Biochemist: The target is a DUF6174 domain-containing protein from Bacterioplanoides sp.: MKSSYLMLMLGITTGCSWLAHSPAEAPENYTMRVTQQCFCHPQFSGPFDIEIRQGAPYRAVRSSDGKAIPLSWVGNEVPDLAVIMRRIQQAEAQAAYQLEINWSDEAGIPSSVYIDRSEMIADDEVTYRIENFQRL

The starting nanobody, numbered sequentially like the target, is: QVQLVESGGGLVQAGGSLRLSCAASGSTFSSYNMGWYRQAPGKERELVAAIRWNGGSAYYADSVKGRFTISRDNAKNTVYLQMNSLKPEDTAVYYCAALNPREFEEYWGQGTQVTVSS

Structural biologist: All structures and binding effects here are computed, not measured.

Biochemist: The first round changes the binder's methionine 34 to glycine, tyrosine 59 to threonine and proline 101 to isoleucine. Does it retain less affinity?

Structural biologist: No, it is predicted to hold more, so all three stay. In CDR3, Ile101 keeps proline's contacts with target Glu125 and Thr127 and also reaches Gln37, Cys38, Phe39 and Val126. In CDR2, Thr59 adds a hydrogen bond to the target's Ala122 backbone, while CDR1 position 34 still only grazes target Phe39. Broader packing may help, but no substitution is isolated.

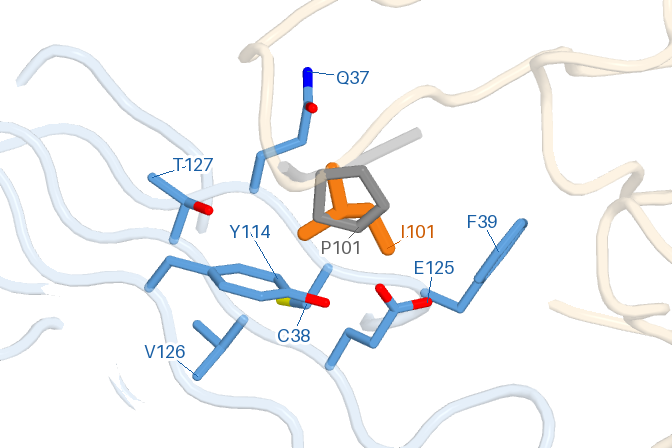
Proline 101 to isoleucine near target Phe39, Glu125 and Val126, with old side chain gray, new orange and target blue. Each close-up shows one of several predicted models, with close polar atoms joined by dashes; the description keeps to bonds found in a majority of the models.

Biochemist: A colleague thinks arginine 102 to lysine binds more poorly than the best design so far. Is that true?

Structural biologist: No, predicted binding is stronger, and lysine stays. Both positive side chains form a salt bridge with target Glu100 and lie against Tyr114. Lysine drops a hydrogen bond to target Gln98 here, so the contacts don't explain the gain.

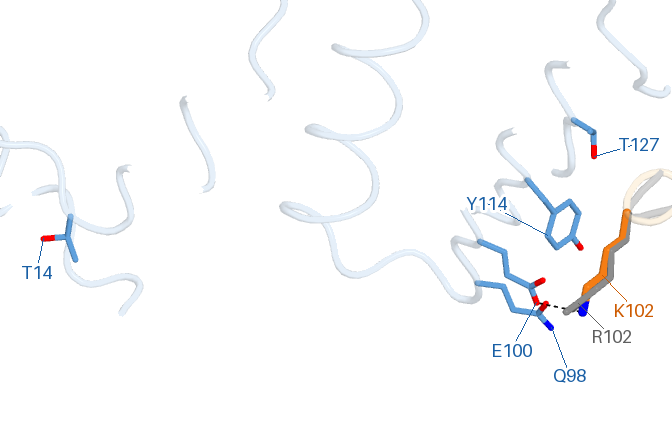
Arginine 102 to lysine near target Gln98, Glu100 and Tyr114.

Biochemist: How do arginine 52 to lysine and lysine 102 to arginine together affect recognition?

Structural biologist: Predicted recognition suffers, so neither stays. In CDR2, Lys52 keeps the salt bridge to target Asp116 and adds one to Glu125, but loses arginine's hydrogen bond to the Ile121 backbone. Restoring the binder's Arg102 undoes the previous gain, so Lys52 may not be responsible.

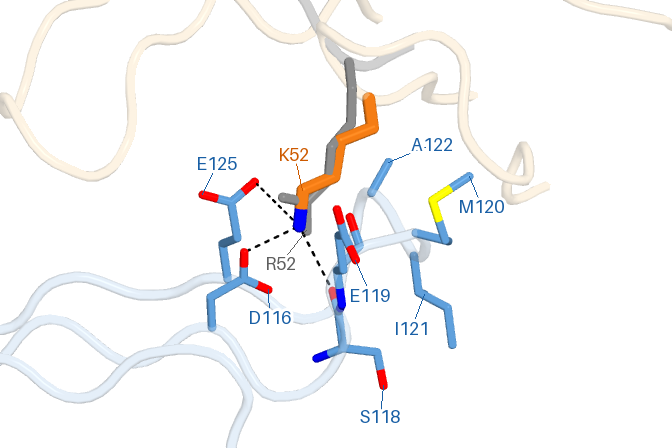
Arginine 52 to lysine near target Asp116, Ile121 and Glu125.

Biochemist: Does isoleucine 101 to methionine lower affinity?

Structural biologist: Yes, it is predicted to, and isoleucine stays. Methionine loses contact with target Val126, and the binder's Phe104 loses target Gln36. A flexible, unbranched chain may fit these strands less snugly.

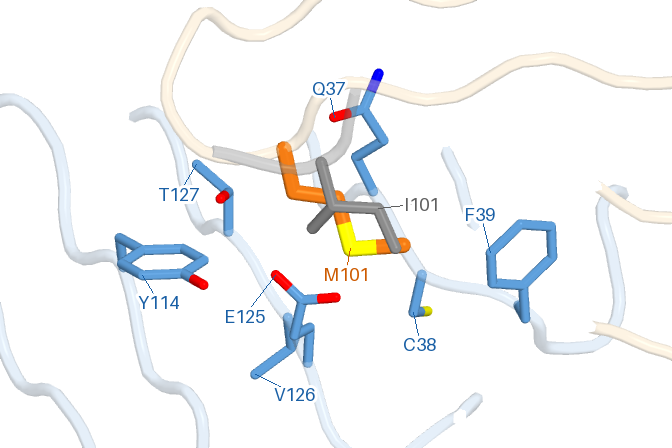
Isoleucine 101 to methionine near target Tyr114, Glu125 and Val126.

Biochemist: Is my colleague right that glycine 55 to asparagine with glutamate 103 to arginine weakens binding?

Structural biologist: No, predicted binding is far stronger, and both carry forward. Asn55 in CDR2 hydrogen-bonds to the target's Glu119 backbone, where glycine made no lasting contact, and the binder's Arg52 gains a salt bridge to target Asp124. CDR3 position 103 makes no lasting contact either way, though positive charge may suit this acidic surface. The credit can't be divided.

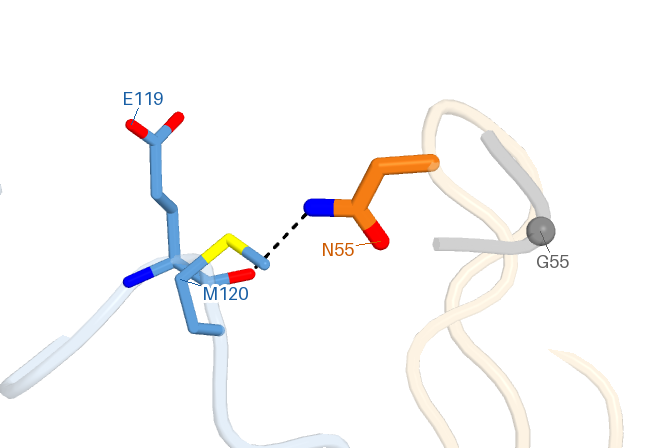
Glycine 55 to asparagine near target Glu119 and Met120, with the old binder laid onto the new pose.

Biochemist: What happens to recognition with alanine 50 to leucine and phenylalanine 104 to serine?

Structural biologist: It suffers badly in the prediction, with no reliable binding pose, so both are dropped. Ala50 in CDR2 sat against target Phe39 and Ala122, where leucine may be too large. Phe104 in CDR3 covered target Thr35, Gln36, Gln37, Thr127 and Arg129, a span serine is unlikely to match. Either could be responsible.

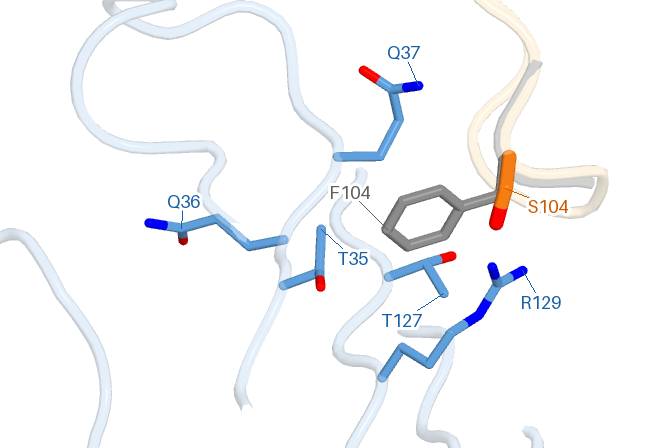
Phenylalanine 104 to serine, laid onto the earlier pose, near target Thr35, Gln37 and Arg129.

Biochemist: Does asparagine 33 to glycine cost affinity?

Structural biologist: No, predicted affinity is about the same, and asparagine stays. This CDR1 position loses its hydrogen bond to target Glu125 and most of its contact with Phe39, so those appear dispensable.

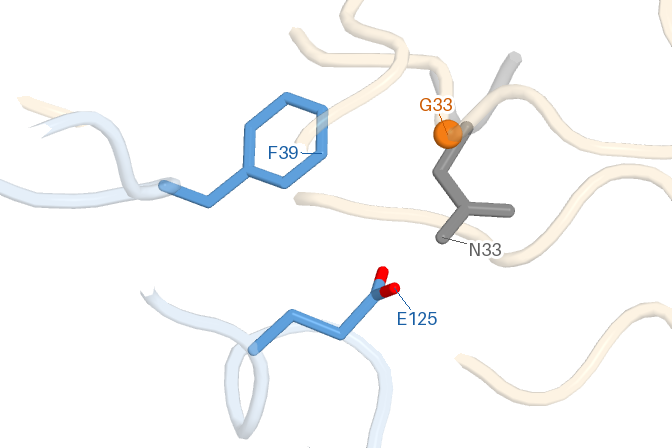
Asparagine 33 to glycine near target Phe39 and Glu125.

Biochemist: My colleague expects poorer binding from threonine 59 to tryptophan. Do you agree?

Structural biologist: Yes, the prediction agrees, so threonine stays. Tryptophan hydrogen-bonds to target Asp123 but gives up the bond to the Ala122 backbone. A small polar residue may sit more easily against this loop.

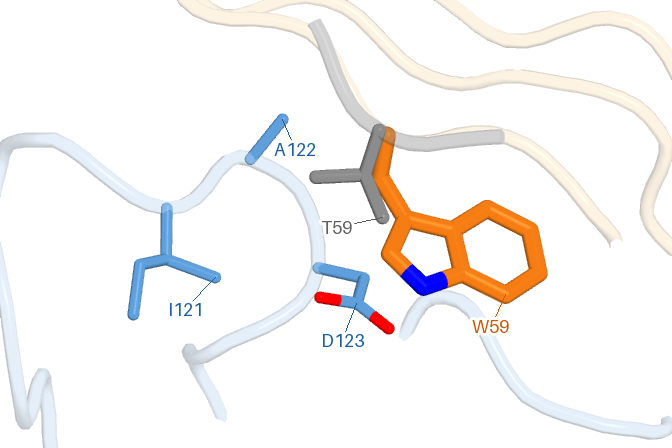
Threonine 59 to tryptophan near target Ala122 and Asp123.

Biochemist: How does recognition respond to arginine 52 to glutamine, isoleucine 101 to glutamine and phenylalanine 104 to serine?

Structural biologist: Predicted recognition falls sharply, no convincing pose emerges, and none is kept. The binder gives up the charge that paired with target Asp116 and Asp124, along with two hydrophobic side chains covering the target's strands. Their separate costs are unknown.

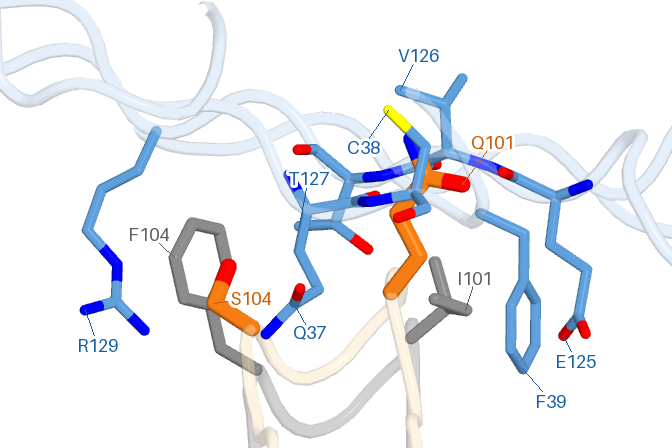
Isoleucine 101 to glutamine and phenylalanine 104 to serine, laid onto the earlier pose, near target Gln37, Val126 and Thr127.

Biochemist: Does glycine 35 to glutamate leave less affinity?

Structural biologist: Yes, far less is predicted, without a dependable pose, so glycine stays. This CDR1 residue only brushed target Phe39. Glutamate probably crowds that ring and buries a charge beside it.

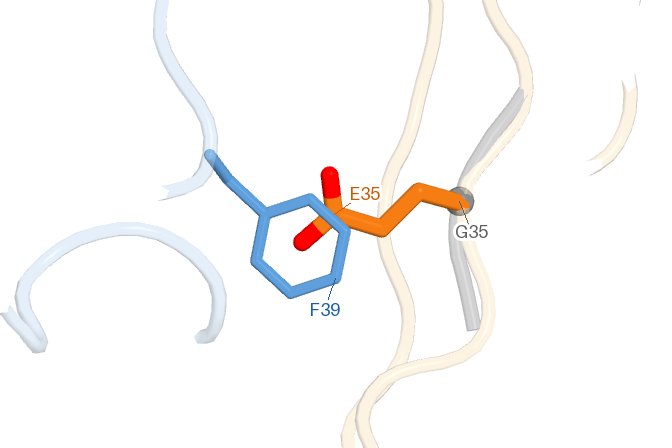
Glycine 35 to glutamate, laid onto the earlier pose, near target Phe39.

Biochemist: Does glycine 34 to tyrosine bind more poorly, as my colleague suspects?

Structural biologist: No, modelled binding is stronger, and tyrosine is kept. Like glycine, it hardly meets target Phe39, though the binder's Arg45 gains contact with target Pro42, and its Leu99 with target Gln37. Position 34 usually faces a nanobody's core, so the benefit may be indirect.

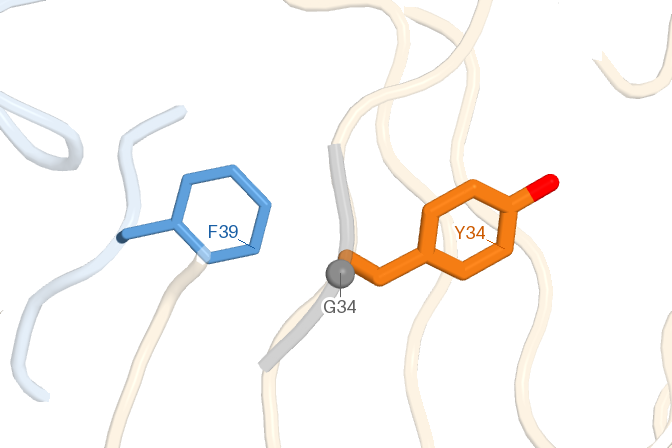
Glycine 34 to tyrosine near target Phe39.

Biochemist: What does lysine 102 to tyrosine do to recognition?

Structural biologist: Predicted recognition is far worse, so lysine stays. The binder adopts a different pose, with Tyr102 against target Cys40, Phe44 and Glu77 instead of Gln98, Glu100 and Tyr114. Lysine and arginine both pair with target Glu100, suggesting that positive charge helps position the binder.

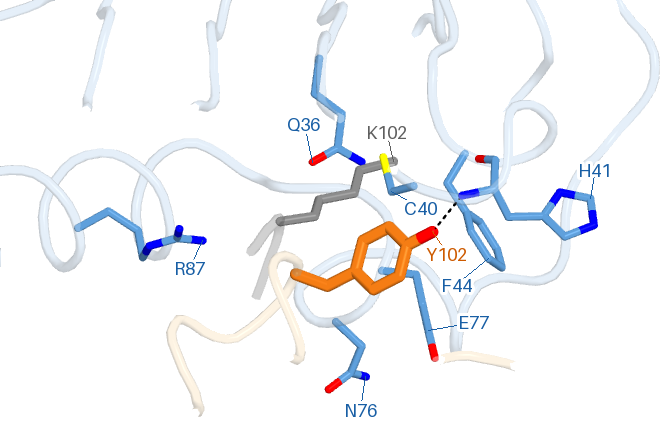
Lysine 102 to tyrosine near target Cys40, Phe44 and Glu77, with the old binder laid onto the new pose.

Biochemist: Is affinity lower with isoleucine 101 to valine?

Structural biologist: No, computed affinity is about level, and isoleucine stays. Valine no longer reaches target Gln37, Cys38 or Phe39 but keeps Tyr114, Glu125, Val126 and Thr127, while the binder's Leu99 picks up target Cys38. Branching near the backbone may matter more than reach.

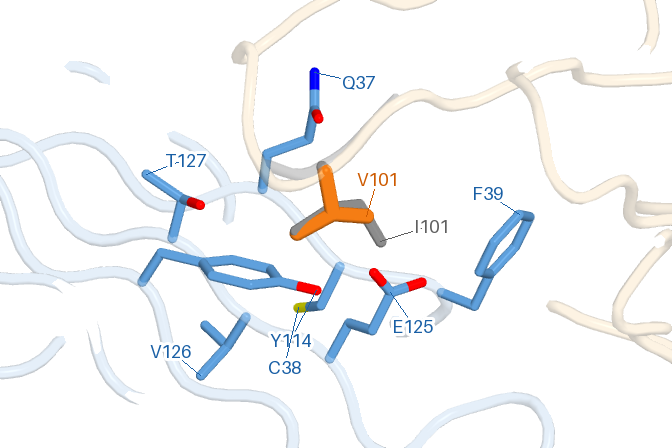
Isoleucine 101 to valine near target Tyr114, Val126 and Thr127.

Biochemist: My colleague thinks asparagine 33 to phenylalanine with alanine 50 to leucine weakens binding. Does it?

Structural biologist: Yes, predicted binding is far weaker, with no trustworthy pose, and both are discarded. Both original residues touched target Phe39, so added bulk may shut that ring out. Leu50 has now appeared in both poorly posed pairs that include it, but never alone.

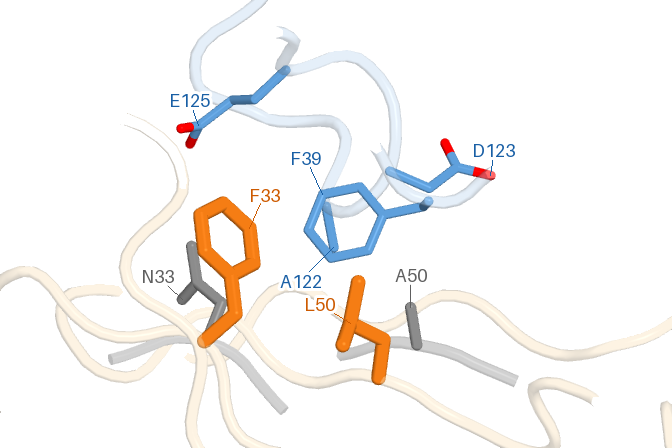
Asparagine 33 to phenylalanine and alanine 50 to leucine, laid onto the earlier pose, near target Phe39 and Glu125.

Biochemist: How is recognition affected by serine 57 to alanine and isoleucine 101 to phenylalanine?

Structural biologist: Predicted recognition suffers, so neither stays. Ala57 in CDR2 touches target Met120 as serine did, and Phe101 keeps most of isoleucine's contacts but no longer packs against target Thr127. The ring may fit less well, though its effect isn't isolated.

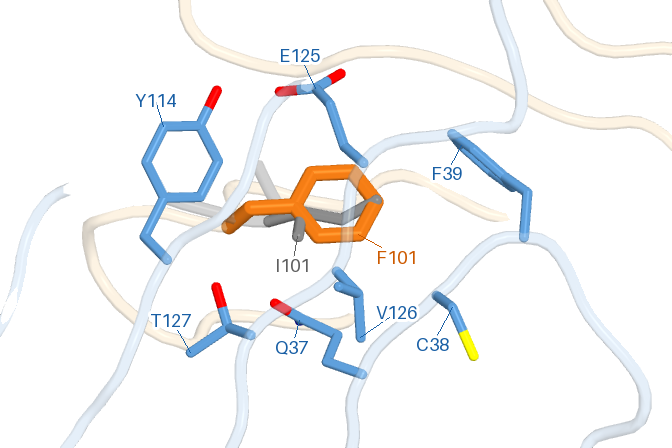
Isoleucine 101 to phenylalanine near target Phe39, Val126 and Thr127.

Biochemist: Which design comes out best?

Structural biologist: The one carrying Tyr34, Asn55, Thr59, Ile101, Lys102 and Arg103. It is predicted to bind far better than the start, with a confidently modelled interface: QVQLVESGGGLVQAGGSLRLSCAASGSTFSSYNYGWYRQAPGKERELVAAIRWNNGSATYADSVKGRFTISRDNAKNTVYLQMNSLKPEDTAVYYCAALNIKRFEEYWGQGTQVTVSS

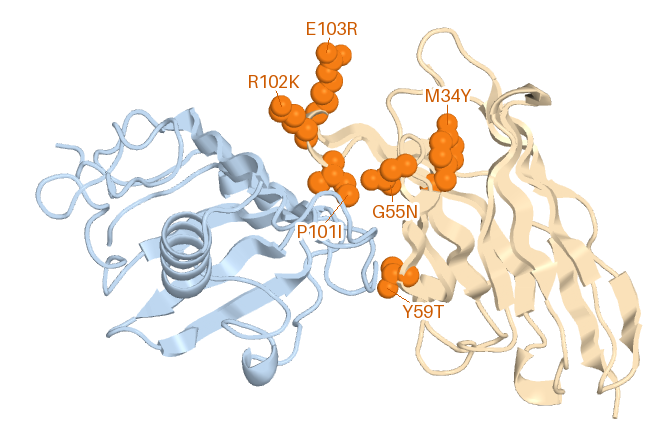
The final complex, with target pale blue, binder pale orange and side chains that differ from the start as orange spheres.

Biochemist: What does this target want from a binder?

Structural biologist: Along the target's strands, the predictions favor isoleucine or valine at binder position 101, and positive charge at 102, preferably lysine, facing target Glu100. The better designs also keep the broad ring of Phe104, though it is never changed alone.

Against the target's loop from Ser118 to Asp124, they favor the binder's Arg52, Asn55 and Thr59, offering charge and hydrogen bonds to backbone, although each is tested mostly or only in combination. Away from direct contact, Tyr34 is favored, and Arg103 accompanies the largest gain.

Target Phe39 rests against the binder's Tyr37, Leu47, Ala50 and Leu99, and seems to need room. The predictions favor keeping Gly35 and small residues at 33 and 50, and avoiding tryptophan at 59, methionine at 101 and tyrosine at 102.